Researcher: How does the starting design, an antibody Fv, sit on its target, a KTSC domain-containing protein from Massilia sp. Root418?

Target sequence: MGMTKAVLTEAEDVYVDYDYEGVMFRCEAASRSIFRKFYGEAEHPLPIDHTNKLFNDALRFGERSSKEKYDSADCA

Starting design: VH: EVQLVESGGGLVQPGGSLRLSCAASGFSVGTYVMHWVRQAPGKGLEWVAYIKLSSSSTSYADSVKGRFTISADTSKNTAYLQMNSLRAEDTAVYYCARGKRPGSHIPGYWGQGTLVTVSS VL: DIQMTQSPSSLSASVGDRVTITCRASQSIGHALAWYQQKPGKAPKLLIYSADDLESGVPSRFSGSRSGTDFTLTISSLQPEDFATYYCQQVYPLSGRFTFGQGTKVEIK

Folding the sequences together gives this model.
Amino acid sequence: MGMTKAVLTEAEDVYVDYDYEGVMFRCEAASRSIFRKFYGEAEHPLPIDHTNKLFNDALRFGERSSKEKYDSADCA
Amino acid sequence: EVQLVESGGGLVQPGGSLRLSCAASGFSVGTYVMHWVRQAPGKGLEWVAYIKLSSSSTSYADSVKGRFTISADTSKNTAYLQMNSLRAEDTAVYYCARGKRPGSHIPGYWGQGTLVTVSS
Amino acid sequence: DIQMTQSPSSLSASVGDRVTITCRASQSIGHALAWYQQKPGKAPKLLIYSADDLESGVPSRFSGSRSGTDFTLTISSLQPEDFATYYCQQVYPLSGRFTFGQGTKVEIK
């Protein structure tokens, strides 16, 4: 029940939760940028490339999430 | 500094029971995945079980399922492995390991192990 | 369970040699593979996660790669402290169980 890179083309921001690795991703619709946030840490200020392995694993094995869970992503 | 100290190993007869403890410091067992991994003398590593308290998730290797129970107590910051119906093939050094990051299932930090010997 | 077939079981090498150790998964696990080093009498130490990501503090002479279900740990120039036993471990999310390869002992030639 994975996601595909189609999430990068959606009209609104998409949040991805990869609980298995303790990491979330924010796919920003306006900029087409991908940001990474490890549980218990602030969002990393620099975007990642769509070829990032951890992001692609998150699409394959993770779940679509919400802005609310992303903003509070130290619920591990 | 992250530290994991296993205890509770010893000599036990087949069919007996032991409870192993993994005392953690430098982090909370409530936010990290905790593993037990064992190594029989002269043999390779065998994953035994994990517990992830944050998601109320546990898993066991087939070789121990139904006989071993992993648990953790956040007030004592300790993980446990209750081992019942022990067999000779359970003889091993038992390592406790913690996930590399909060939530991660990848074992990143390890204790020094405690020896369990199951022998008549 | 997902079986990890590790090879060789042992090898002899000299300081400065390039050493290659492989693991094959019995099914697709994506990049969900870790490599560990274990010295005698010591606990294992994580070297590589996600197939080719180097753990913090691990020397850059260690590297990992993946081709399908085949995974490789490479030591580009073997050092005296690298004589140890190496294990791969699958950590595939959907398995729920995490199996190790049989180990590879790297010895002084």

Modeller: Every structure and binding effect here comes from computation rather than measurement. Numbering is sequential along each chain, with H: for the binder's heavy chain, L: for its light chain and no prefix for the target.

The heavy chain meets a target loop running from D19 to E21. H:K52 forms a salt bridge with D19, and H:R101 forms one with E21. H:S104 and H:I106 also touch E21, while H:H105, L:V91 and L:F98 gather around Y20. The light chain also covers a helical surface, where L:H31, L:S50, L:D52 and L:D53 surround K53, and L:Y92, L:P93 and L:L94 rest against F61.

Researcher: Does S to T at position H:54 damage the interface?

Modeller: No, binding likely holds. Neither residue makes a lasting target contact from this spot in CDR-H2, so the added methyl group probably has little to act on. H:I106 slips off E21 and L:P93 off Y18, at no evident cost. The starting design remains the baseline.

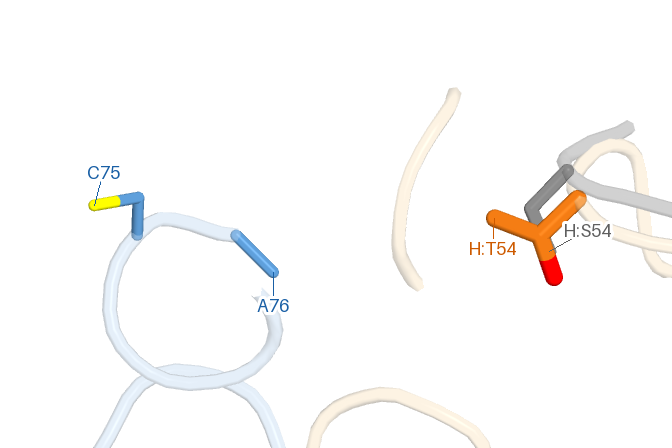
S to T at H:54 near target C75 and A76, with the old side chain gray, the new one orange and target residues blue. Only one of the repeated predictions is pictured each time, with dashes for its possible hydrogen bonds; the description keeps to bonds found in a majority of the models.

Researcher: Will S to G at position L:50 let the binder engage the target more strongly?

Modeller: No, about as strongly, by prediction. This CDR-L2 residue hydrogen-bonds to K53 through its backbone, which glycine can do too, so the serine hydroxyl seems dispensable. L:P93 again loses touch with Y18, and the baseline stays.

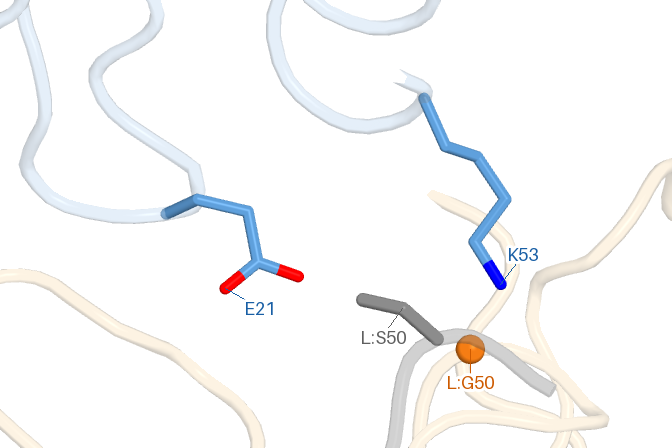
S to G at L:50, with target E21 and K53.

Researcher: Does a variant with D to E at position L:53 and L to W at position L:94 bind more tightly than the baseline?

Modeller: No, predicted binding is weaker. In the baseline, L:D53 pairs with K53 and L:L94 lies against F61. The variant has no reliable modelled placement. A longer acid might misalign the salt bridge, or tryptophan might crowd F61, but the effects cannot be separated. Neither substitution is kept.

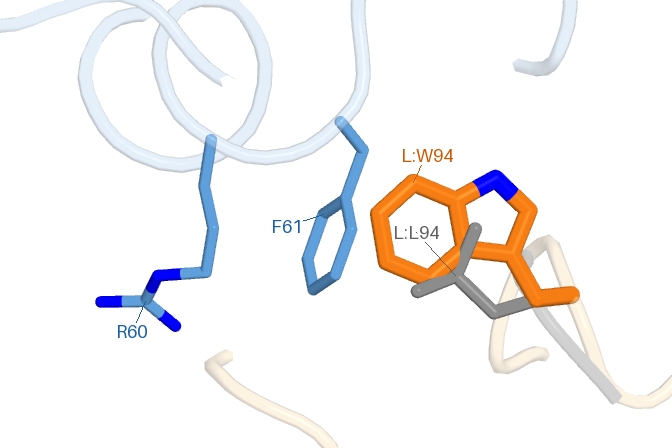
L to W at L:94, with target R60 and F61.

Researcher: Suppose G to W at position H:103 is introduced. What happens to binding?

Modeller: It probably weakens a great deal. This CDR-H3 glycine just grazes D19, Y20, E21, G22 and Y39. With tryptophan, the prediction settles on no clear arrangement. I infer that the loop runs too close to the target to admit a large ring, or needs glycine's backbone freedom. Glycine stays.

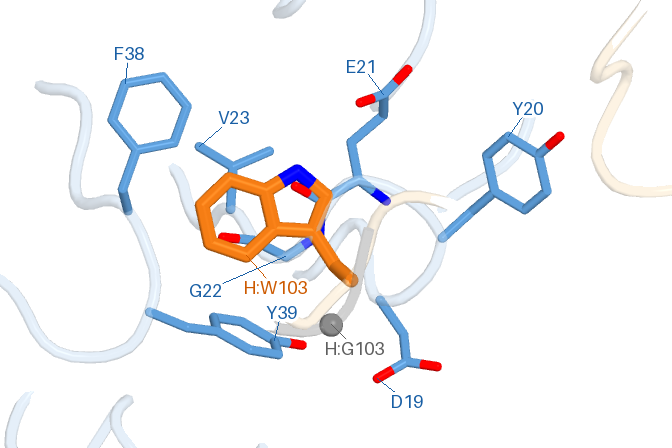
G to W at H:103, overlaid on the earlier design's pose, with target D19 through V23, F38 and Y39.

Researcher: Is F to Y at position L:98 likely to make the binder stickier?

Modeller: Yes, likely stickier, and this becomes the baseline. Both rings lie against Y20 from CDR-L3, so the aromatic contact survives. The new hydroxyl has no identified partner, while H:H105 loses a hydrogen bond to the Y20 backbone and L:P93 leaves Y18. The contacts do not explain the gain.

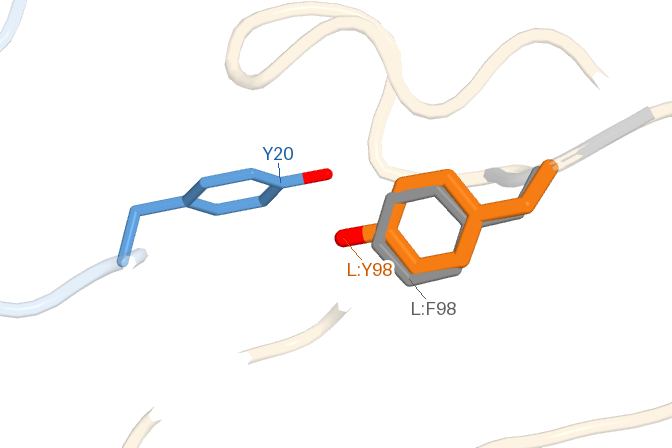
F to Y at L:98, with target Y20.

Researcher: Does H to K at position L:31 harm the interface?

Modeller: Yes, binding likely suffers badly. The CDR-L1 histidine sits against K53, and the lysine variant cannot be placed with any certainty. A flexible, positively charged chain may be a poor replacement for a compact ring beside the target's own lysine. The substitution is dropped.

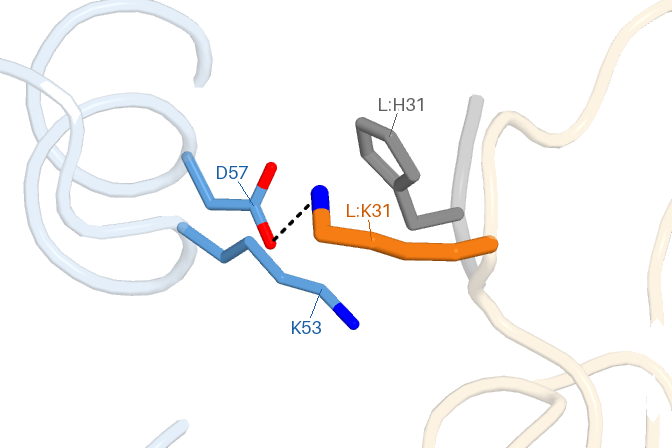
H to K at L:31, with target K53 and D57.

Researcher: Will H to K at position H:105 strengthen the binder's hold?

Modeller: No, the predicted hold is far weaker. This CDR-H3 histidine lies against Y20, and their backbones share a hydrogen bond. Lysine yields no dependable bound structure. It could in principle make the same backbone bond, which suggests that the ring's fit against Y20 matters. Histidine stays.

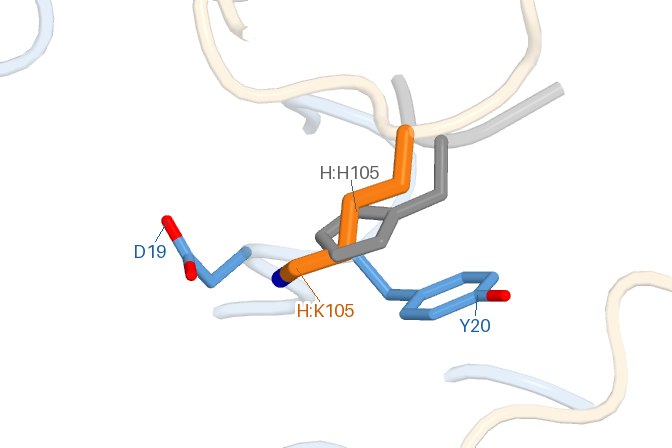
H to K at H:105, with target D19 and Y20.

Researcher: With D to W at position L:52, is binding tighter than in the baseline?

Modeller: No, it is predicted to be much weaker. The aspartate in CDR-L2 forms a salt bridge with K53, and with tryptophan the bound arrangement becomes uncertain. Removing a complementary charge and adding bulk could both contribute. The baseline is unchanged.

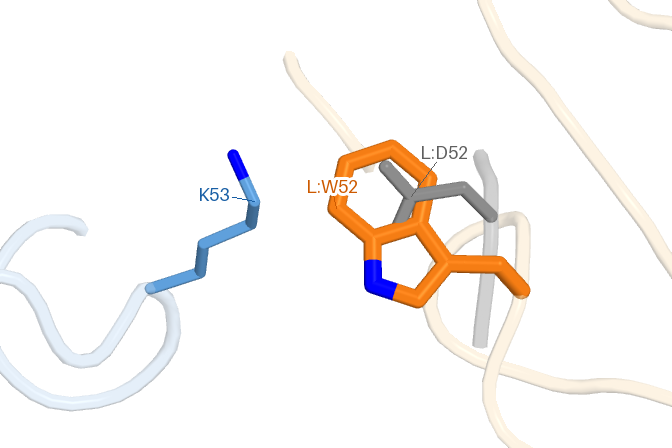
D to W at L:52, with target K53.

Researcher: Suppose we have Y in place of H at position L:31. How does binding respond?

Modeller: It probably weakens, so histidine stays. Tyrosine still rests against K53, and L:P93 even regains Y18, so no lost contact accounts for the decline. Since lysine also fares poorly, this position may prefer histidine's particular size and polarity over just any ring.

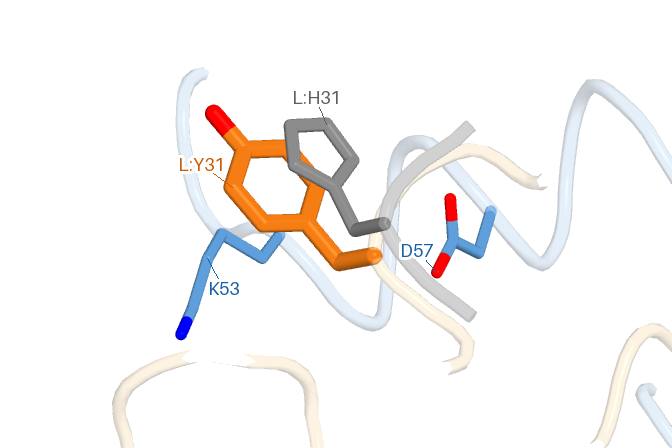
H to Y at L:31, with target K53 and D57.

Researcher: Is S to E at position L:50 likely to make the binder stickier?

Modeller: No, likely less sticky, and it is not kept. The backbone bond to K53 persists, but the new carboxylate lands near E21 and D57. Repulsion is the plausible cause, consistent with neutral glycine being tolerated. K53 may attract acids, but it has acidic neighbours of its own.

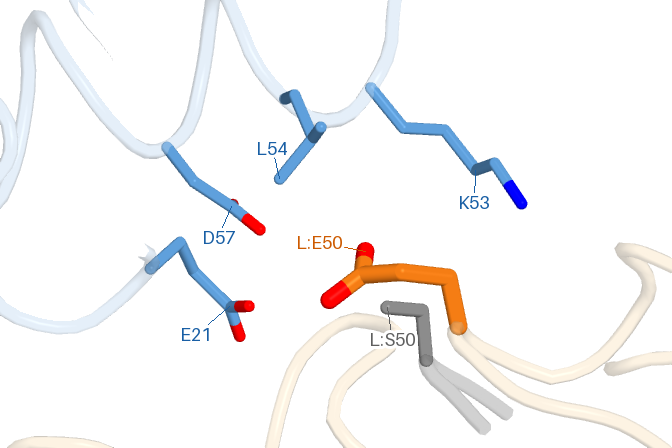
S to E at L:50, with target E21, K53, L54 and D57.

Researcher: Does S to R at position H:104 damage the interface?

Modeller: Yes, binding likely suffers severely. The serine in CDR-H3 nestles against E21 and hydrogen-bonds to it. Arginine offers the opposite charge to E21, yet no convincing complex emerges. There is probably room here only for a small side chain, and serine stays.

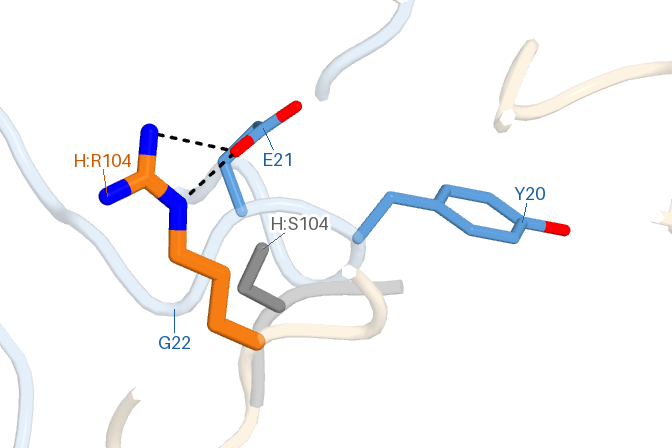
S to R at H:104, with target Y20, E21 and G22.

Researcher: Will A to F at position L:32 let the binder engage the target more strongly?

Modeller: Yes, much more strongly in the prediction, making this the new baseline. Alanine has no consistent target contact, whereas phenylalanine reaches from CDR-L1 to D57 and F61 on the helix. It appears to fill unused space and give F61 an aromatic partner. In this design, neighbouring L:H31 also touches D57 and hydrogen-bonds to it.

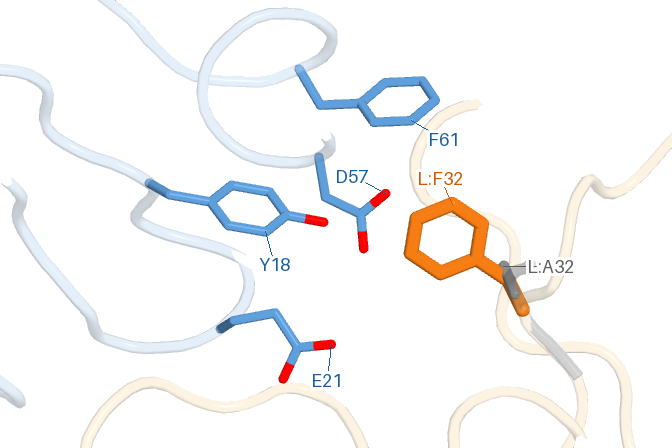
A to F at L:32, with target Y18, E21, D57 and F61.

Researcher: Does the variant with H to L at position L:31 bind more tightly than this baseline?

Modeller: No, computed binding is far weaker. Leucine stays against K53 but gives up both the contact with D57 and the hydrogen bond, which its hydrocarbon side chain cannot form. L:F32 picks up Y20, apparently without compensating. This again suggests a need for a compact polar ring, and histidine is retained.

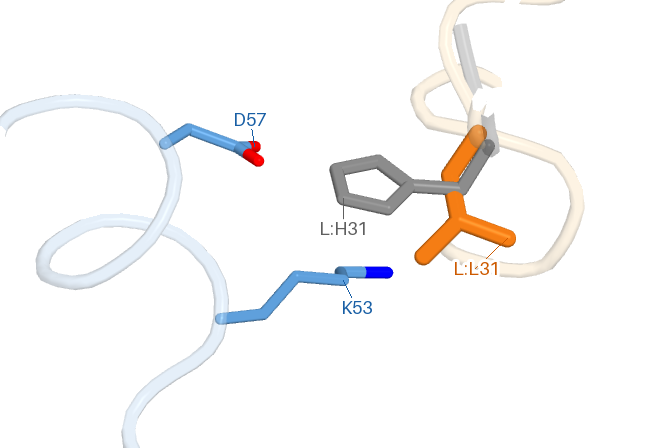
H to L at L:31, with target K53 and D57.

Researcher: Suppose R to K at position H:101 is introduced. What happens to binding?

Modeller: It probably weakens sharply. From CDR-H3, arginine makes a salt bridge with E21, hydrogen-bonds to its backbone and leans on F38. Lysine keeps only the F38 contact. The charge is the same, so arginine's reach and broad guanidinium group seem necessary to hold both parts of E21. Arginine stays.

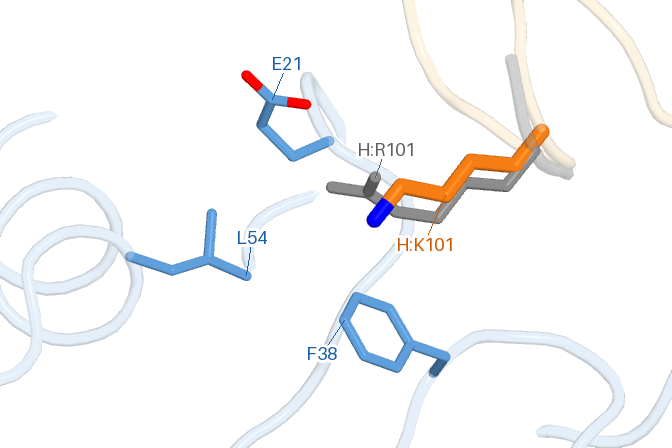
R to K at H:101, with target E21, F38 and L54.

Researcher: Are S to R at position H:55 and G to L at position L:30 together likely to make the binder stickier?

Modeller: Yes, likely stickier, and both enter the baseline. In CDR-H2, serine only brushes D19, whereas arginine lies along it and forms salt bridges with D17 and D19. In CDR-L1, glycine has no persistent contact, whereas leucine settles against R60 and F61. One matches an acidic patch and the other adds nonpolar contact, but neither is assessed alone, so the gain belongs to the pair.

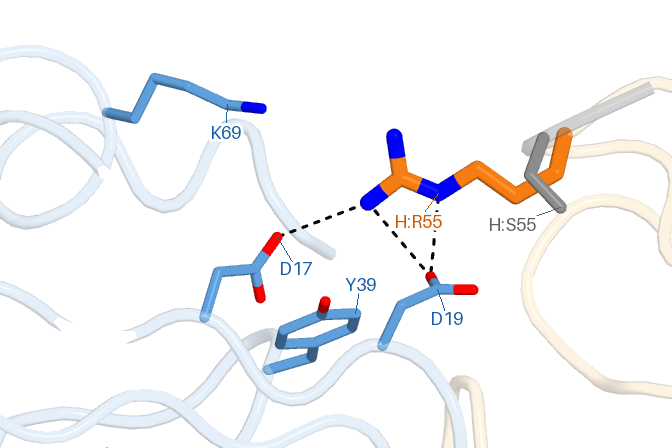
S to R at H:55, with target D17, D19, Y39 and K69.

Researcher: On this baseline, does H to K at position L:31 damage the interface?

Modeller: Yes, binding likely suffers, though by a smaller margin than before. Lysine now has a defined placement, touching K53 and forming a salt bridge with D57. That replaces histidine's hydrogen bond and close fit against D57, and it seems a poor trade, perhaps because the charge also sits beside K53. Histidine remains.

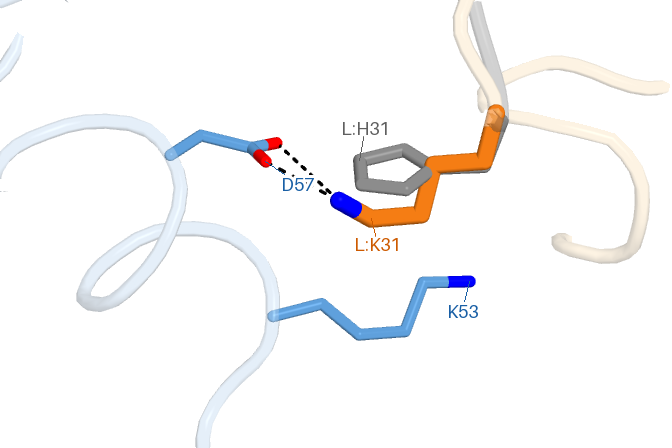
H to K at L:31, with target K53 and D57.

Researcher: Will H to E at position H:105 give stronger engagement?

Modeller: No, weaker engagement is expected. Glutamate preserves the backbone bond and the contact with Y20, but brings negative charge close to D19. H:S104 also loses its hydrogen bond to E21, while H:K52 moves against D19. Repulsion may contribute, but lysine also does poorly here, so the histidine ring itself seems preferred. It stays.

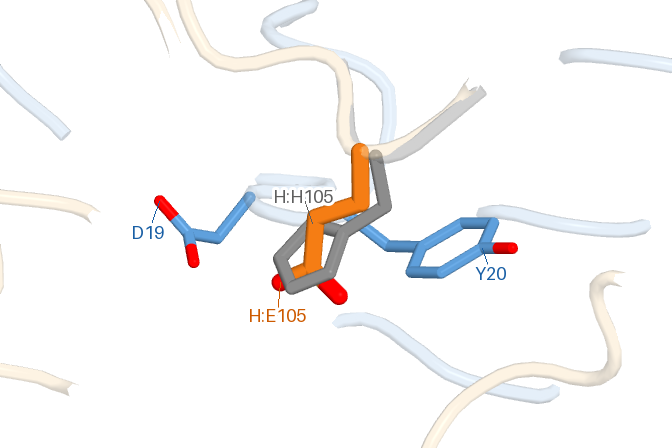
H to E at H:105, with target D19 and Y20.

Researcher: Does the variant with V to T at position L:91 bind more tightly than the baseline?

Modeller: No, predicted binding is essentially unchanged. This CDR-L3 residue hydrogen-bonds to Y20 through its backbone, and threonine does likewise. The side chains have nearly the same shape, which probably explains the tolerance. The baseline keeps valine.

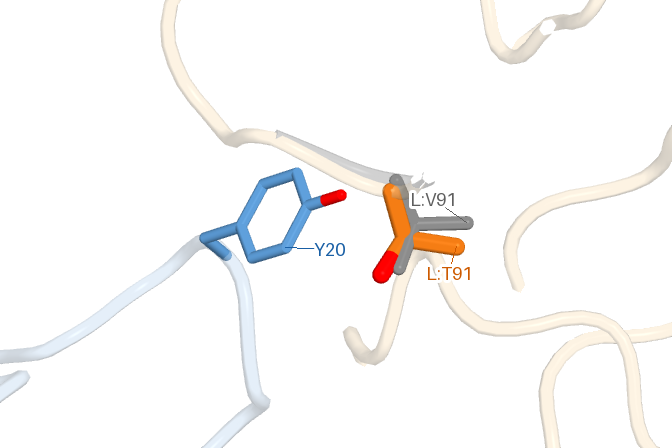
V to T at L:91, with target Y20.

Researcher: Which design comes out best overall?

Modeller: The one carrying F to Y at L:98, A to F at L:32, S to R at H:55 and G to L at L:30. It is predicted to bind far better than the start, and its modelled interface is well defined.

Final design: VH: EVQLVESGGGLVQPGGSLRLSCAASGFSVGTYVMHWVRQAPGKGLEWVAYIKLSRSSTSYADSVKGRFTISADTSKNTAYLQMNSLRAEDTAVYYCARGKRPGSHIPGYWGQGTLVTVSS VL: DIQMTQSPSSLSASVGDRVTITCRASQSILHFLAWYQQKPGKAPKLLIYSADDLESGVPSRFSGSRSGTDFTLTISSLQPEDFATYYCQQVYPLSGRYTFGQGTKVEIK

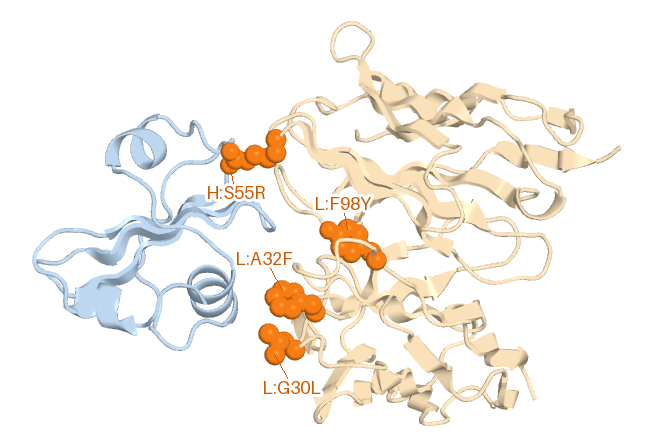
The whole final complex, with the target pale blue, the binder pale orange and side chains that differ from the start as orange spheres.

Researcher: What does this target want from a binder?

Modeller: Along the acidic stretch, the predictions favor well-placed positive side chains: H:K52 at D19, H:R55 at D17 and D19, and specifically arginine at H:101 for E21. The closely approaching CDR-H3 does best with small residues at H:103 and H:104. Y20 suits rings, with histidine at H:105 and tyrosine preferred over phenylalanine at L:98.

On the helix, they favor nonpolar coverage of F61, most clearly by L:F32, alongside L:L30, L:Y92, L:P93 and L:L94. K53 suits the aspartates at L:52 and L:53, and histidine is the best residue tried at L:31, between K53 and D57. H:54, L:50 and L:91 tolerate modest neutral changes without predicted gain.

The predictions argue against bulk at H:103, H:104 or L:52, an acid at L:50, and lysine or glutamate at H:105. An opposite charge nearby is not enough, because the side chain also has to fit.